Side-chain changes in a minibinder against a GNAT family N-acetyltransferase

A phenylalanine on a β-strand lay at the centre of the site, between a helix and a loop of the target, a GNAT family N-acetyltransferase from Gammaproteobacteria. The structures were models, and each change's effect on binding was assessed by computation, not measurement.

Target sequence: MKFLTLSQAPQLMPTVAHWYFDTWGARVPGHTFDDEQQRLEVFLHDNELPMLLMAMQDDTPIAAAQLKFHERTEHPQRLHWLGGVFVTPEHRGHDLASAMIETLMQKARGYGVREVFLQTEHDDGGLYKRLGWEPLERQTHRTGVPVRIMRRVLPLAG

Starting binder, 84 residues: QIFELRMSYFFTSPEAAERAKEQLKEFLELLKKANAPDVGRVEIDFVTNDGKTFQLRVDIDGRDKQALRALRYVAIQLAFDANR

Predicted structure:
Amino acid sequence: MKFLTLSQAPQLMPTVAHWYFDTWGARVPGHTFDDEQQRLEVFLHDNELPMLLMAMQDDTPIAAAQLKFHERTEHPQRLHWLGGVFVTPEHRGHDLASAMIETLMQKARGYGVREVFLQTEHDDGGLYKRLGWEPLERQTHRTGVPVRIMRRVLPLAG
Amino acid sequence: QIFELRMSYFFTSPEAAERAKEQLKEFLELLKKANAPDVGRVEIDFVTNDGKTFQLRVDIDGRDKQALRALRYVAIQLAFDANR
Repeated sequence: MKFLTLSQAPQLMPTVAHWYFDTWGARVPGHTFDDEQQRLEVFLHDNELPMLLMAMQDDTPIAAAQLKFHERTEHPQRLHWLGGVFVTPEHRGHDLASAMIETLMQKARGYGVREVFLQTEHDDGGLYKRLGWEPLERQTHRTGVPVRIMRRVLPLAG
Repeated sequence: QIFELRMSYFFTSPEAAERAKEQLKEFLELLKKANAPDVGRVEIDFVTNDGKTFQLRVDIDGRDKQALRALRYVAIQLAFDANR
């Protein structure tokens, strides 16, 4: 299985945008597919954060995840966040998501990232607990859904 | 040396622009309180150019590229959220 960033294959933007819009964006009042695509433009810068990683089956993307900034802003010292974890329905399973997330975390280490946060609807942390995230406080997502904030420490790359 | 980060966004209304501005100011105040490293001088200036569009200009000490990228990212997200 091969991984590409969105900046390495920008023609895949509409496909990835459809995933995020169908999964989350359509639930947000007033949010359109065009808005989703525009939001993803931040990921088109090569070899830097923020970054969107795609898992590829041959030339077809089958999953995506994002390493970005300040998914929540109430604690601005929490700089780096994992988000936008999506796997296509026909490829769903923890192995693909785990492999993609670990690949993204190794890239984060290469940029000197020391800790990564996330918010998840799984109050016990689900997959993220197994991948080394530890729970922090509970919060409410802007869509009204309860979430658990979690933190993972990354060892220095060198 | 101070770098200027200039971003222009189209807001659906002046009210949306004010929401984005207030939210960004709140974030910057929290950032200053958190003593976040390498955030230098920050100035926020909205430039109105026809009653339909507003520009957001953020002047920031550019010594920390991650801080600049993070601030730009936050400003973009707040602008999109405000346009709802």

The binder's second helix lay across target F69 and the helix bearing Q38, R39 and V42, while its first helix met the target loop from H70 to P76. Each design was compared with the baseline, the best design up to that point.

A36L, in a binder loop, was predicted to be beneficial. Alanine had made no stable contact, whereas leucine reached target P76 and Q77, probably burying more surface at the edge of the site. This design became the baseline.

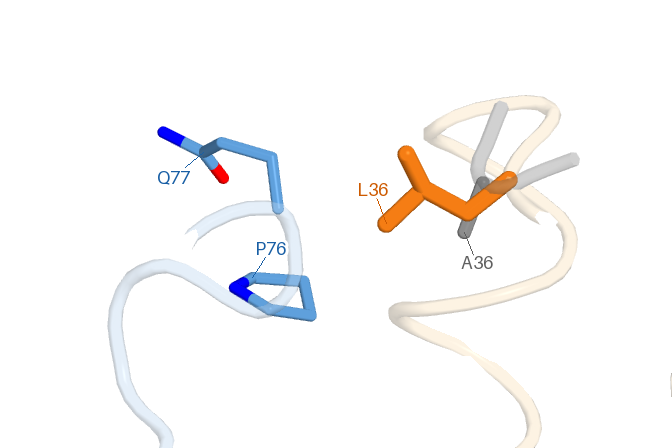
A36L beside target P76 and Q77, with the old side chain gray, the new one orange and target residues blue. Only one of the repeated predictions is pictured each time, with dashes for its possible hydrogen bonds; the discussion ignores those that don't recur across predictions.

R84Q, at the binder's C-terminus, was predicted to be neutral and was not kept. Arginine had rested against target V28, near the like charges of R39 and R142. Glutamine removed that possible repulsion but found no lasting partner, although binder L31 and Q66 gained contacts elsewhere.

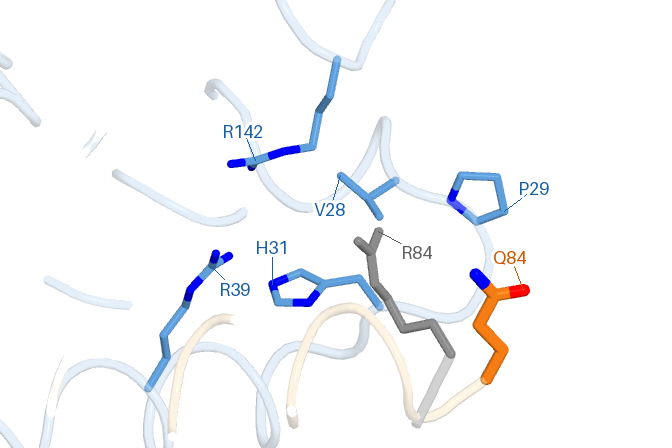
R84Q with target V28, H31, R39 and R142.

Together, Y73F and D81S in the second helix were predicted to be strongly deleterious, and no reliable complex was obtained. Tyrosine had lain against target V42, K68 and F69, and aspartate had formed salt bridges with R39 and R142. The design lacked both the ring hydroxyl and that negative charge, so their effects could not be separated.

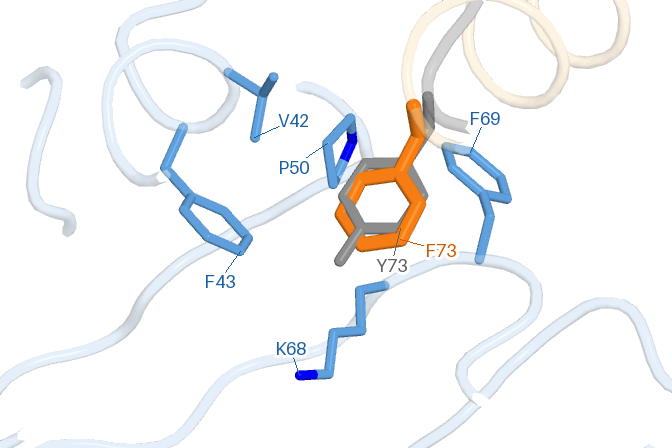
Y73F with target V42, P50, K68 and F69.

For F80D, further along that helix, the prediction was deleterious. Phenylalanine had packed against target Q38 and R39, which aspartate only grazed. Despite the arginine's positive charge, the position seemed to need a nonpolar group covering the stems of these side chains.

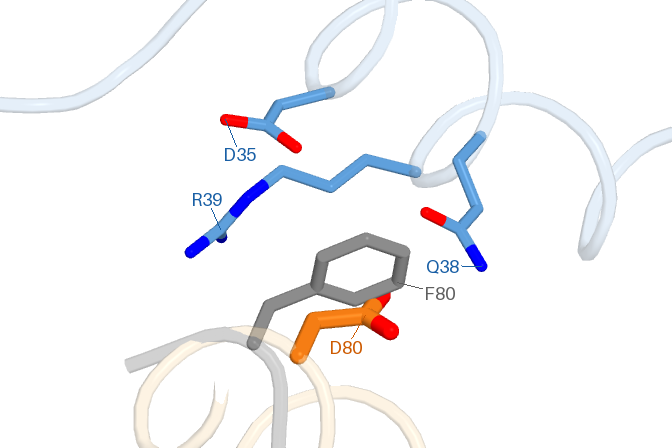
F80D with target D35, Q38 and R39.

R69F, early in the second helix, was predicted to be neutral, leaving the baseline unchanged. Arginine had formed a salt bridge with target E48 and touched target F69. The new ring packed against both, which may have offset the lost ion pair.

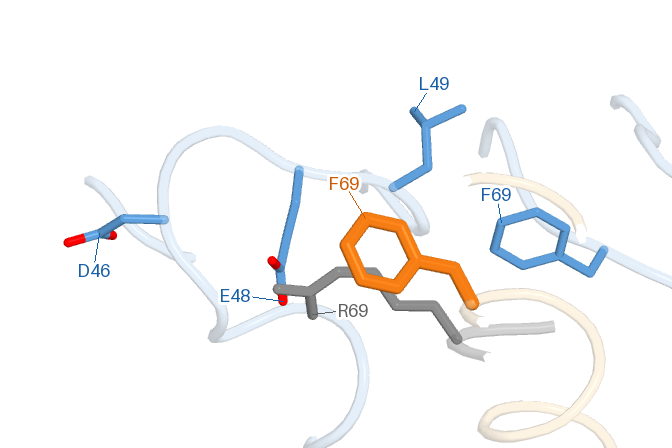
Binder R69F with target E48, L49 and F69.

A deleterious effect was predicted for V74I, in the middle of the same helix. Both residues contacted target H70, so the contacts did not explain the result. There may have been little room for an extra methyl group.

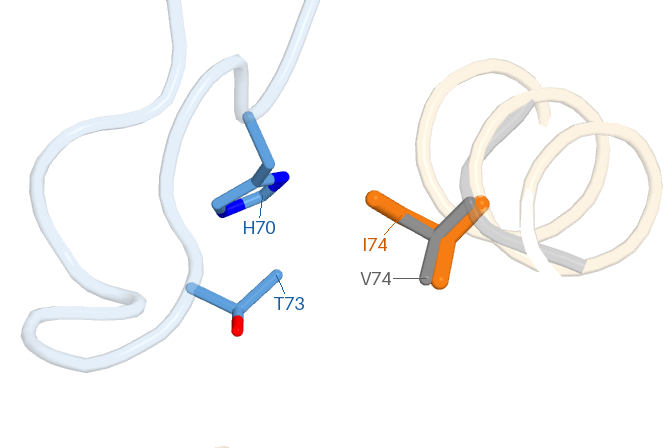
V74I with target H70 and T73.

The nearby change R72V was predicted to be deleterious. Neither residue held a steady contact with the target, leaving the cause unclear. Valine's low helix propensity was one possibility.

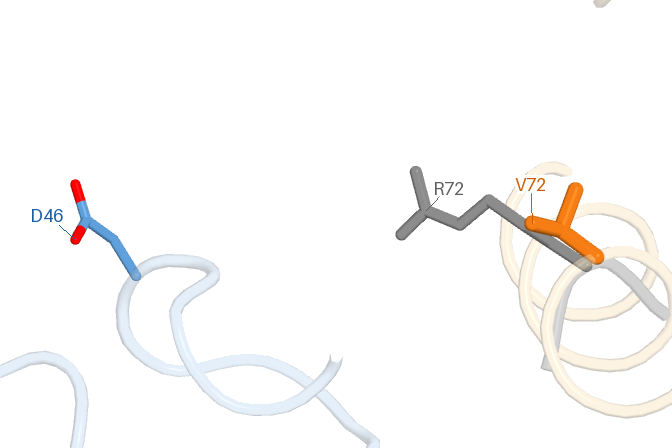
R72V with target D46.

F27S and L31W, combined in the first helix, were predicted to be severely deleterious and gave no trustworthy binding mode. Phenylalanine had covered target H70 and T73, and leucine had brushed P76. Loss of the ring, crowding by tryptophan or both could have been responsible.

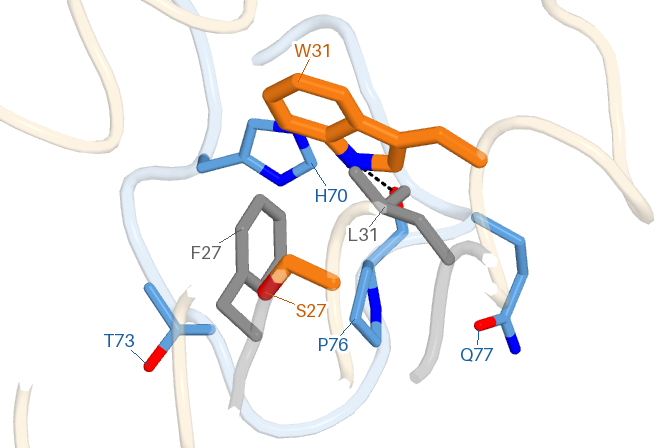
F27S and L31W with target H70, T73, P76 and Q77.

F80L was predicted to be beneficial and was carried forward. Like phenylalanine, leucine packed against target Q38 and R39, and binder L31 now settled against P76. A smaller nonpolar group may have let the binder seat better while keeping the cover that aspartate had lost.

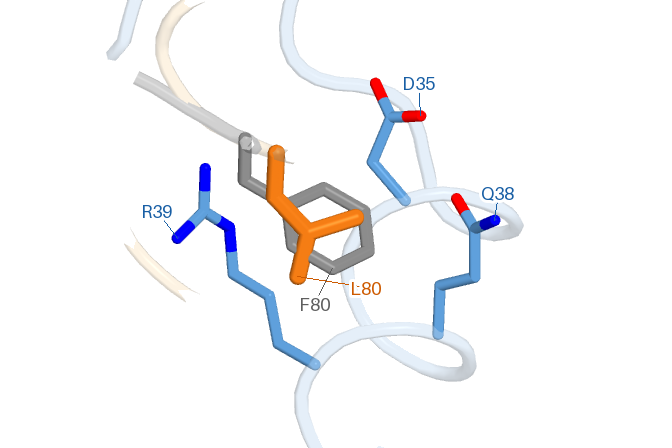
F80L with target D35, Q38 and R39.

I76R, in the second helix, gave a neutral prediction and was set aside. Isoleucine had packed on target V42, whereas arginine formed a salt bridge with E41 and a hydrogen bond to the Q38 backbone. The polar contacts apparently just replaced the value of the nonpolar one.

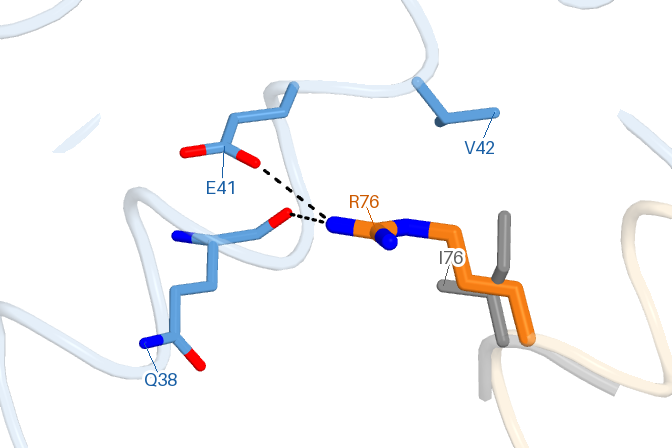
I76R with target Q38, E41 and V42.

The pairing of A67I, in the second helix, with R84Q was predicted to be beneficial and became the baseline. Isoleucine reached target L79, where alanine had made no stable contact. Arginine 84 had touched only target G30, whereas glutamine hydrogen-bonded to H31 and R39 and packed on D35. R84Q alone had been neutral, but on an earlier baseline and without these bonds, so neither change could be given sole credit.

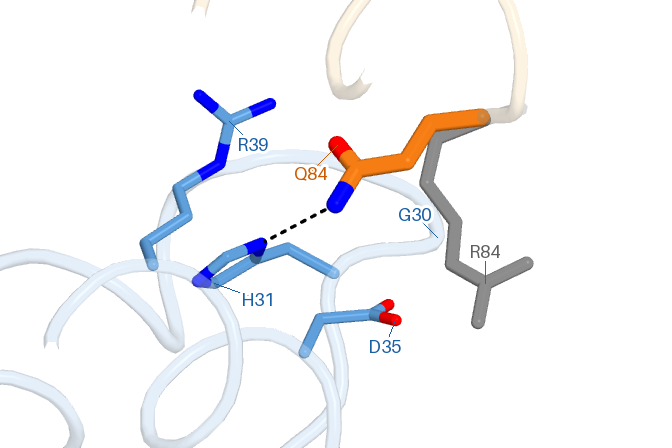
R84Q with target G30, H31, D35 and R39.

Y73M was predicted to be strongly deleterious. Methionine kept tyrosine's contacts with target V42, P50, K68 and F69 and added F43, and binder R69 gained target H45. However, binder Q66, I67 and Q77 lost their contacts with target H80, L79 and R39, respectively. The flexible chain may have failed to hold the helix in position as a rigid ring did.

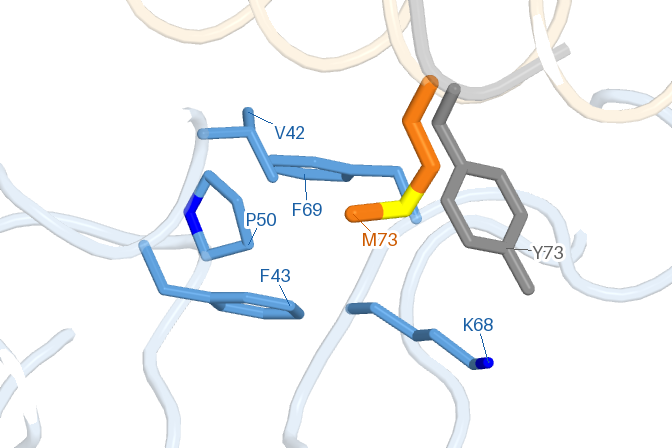
Y73M with target V42, F43, P50, K68 and F69, the old binder superimposed on the new pose.

For F10L, in the binder's first strand, together with I76R, the prediction was neutral, and neither was retained. Position 10 had no steady target contact before or after. Arginine this time packed on target V42 as isoleucine had, while binder Y73 lost P50. Its earlier salt bridge did not recur, suggesting an undependable interaction.

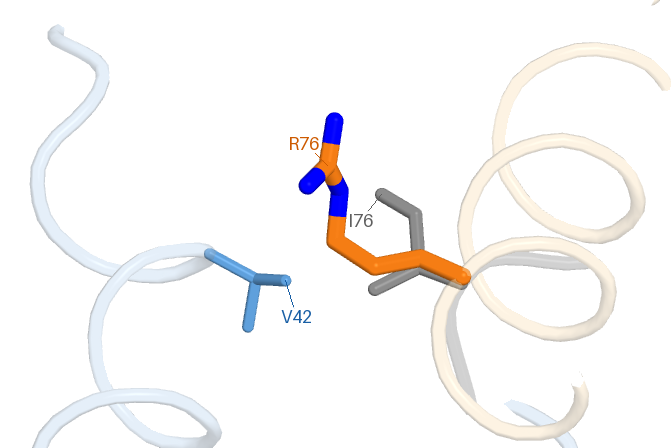
I76R with target V42.

A70G, in the second helix, was predicted to be neutral and was not adopted. Alanine had packed on target F69, while glycine only skimmed F69, H70 and L79, and binder I67 lost L79. These contacts evidently could be loosened at little predicted cost.

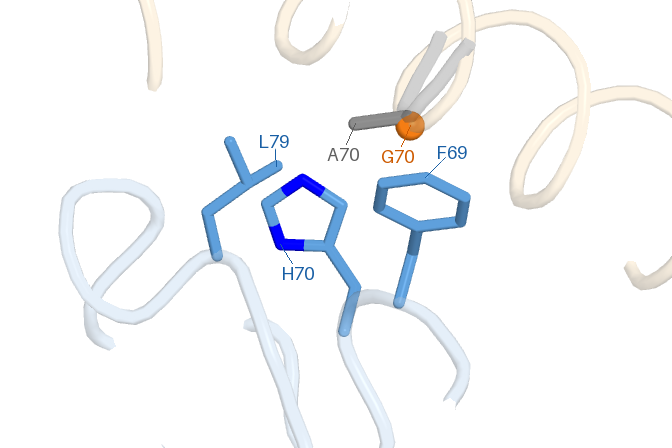
A70G with target F69, H70 and L79.

Y73F alone was predicted to be neutral, so tyrosine stayed. Phenylalanine preserved the packing on target V42, P50, K68 and F69, suggesting that the ring mattered and the hydroxyl did not. This pointed to D81S as the likelier cause of the earlier pair's loss, although the baseline differed and D81S was never tested alone.

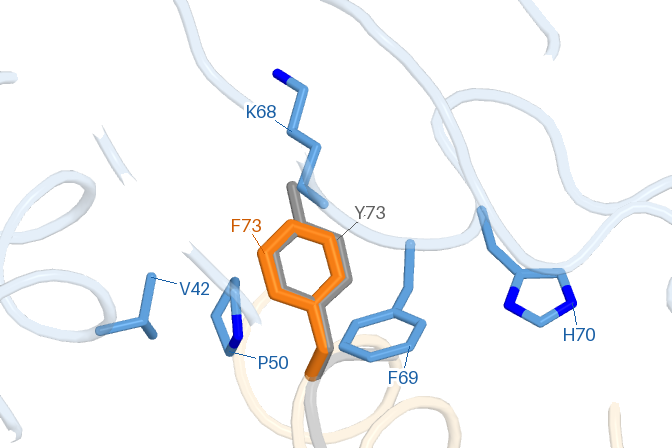
Y73F with target V42, P50, K68 and F69.

Combining I67V with A70L was predicted to be highly deleterious, and the complex could not be modelled with confidence. Isoleucine had contacted target L79, and alanine target F69. Since the glycine design had tolerated losing the L79 contact, crowding by leucine seemed the more plausible cause, though neither change was isolated.

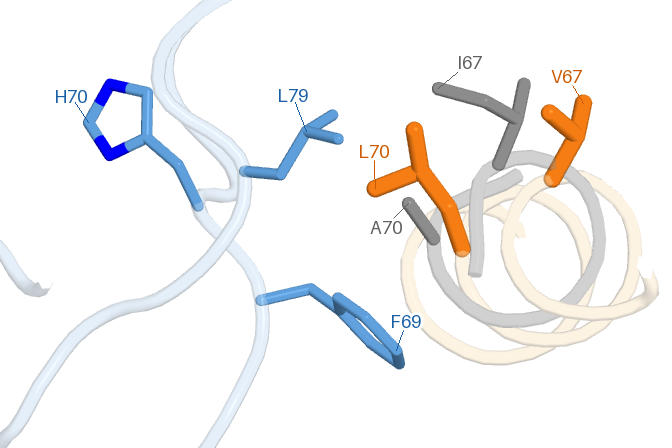
I67V and A70L with target F69, H70 and L79.

The best design carried A36L, A67I, F80L and R84Q. It had a confidently modelled interface and was predicted to bind far better than the starting binder.

Final binder: QIFELRMSYFFTSPEAAERAKEQLKEFLELLKKANLPDVGRVEIDFVTNDGKTFQLRVDIDGRDKQILRALRYVAIQLALDANQ

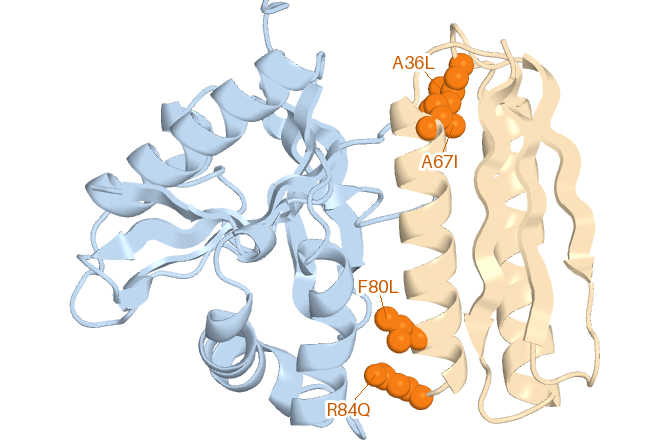
The final complex, with the target pale blue, the binder pale orange and side chains differing from the start as orange spheres.

Overall, the predictions favored an aromatic ring at binder position 73, against target V42, P50, K68 and F69, flanked by a small residue at 70 and valine at 74. Around target R39, they favored leucine at binder 80 and probably aspartate at 81, with the glutamines at 77 and 84 supplying hydrogen bonds. Nonpolar side chains suited the target loop from H70 to L79: binder L36 helped on its own, while support for F27, L31 and I67 came from contacts and paired changes. Binder positions 69 and 76 accepted either arginine or the nonpolar residue tested. The predictions argued against methionine at 73, aspartate at 80, isoleucine at 74 and valine at 72 and, less certainly, against added bulk at 70 or loss of the charge at 81.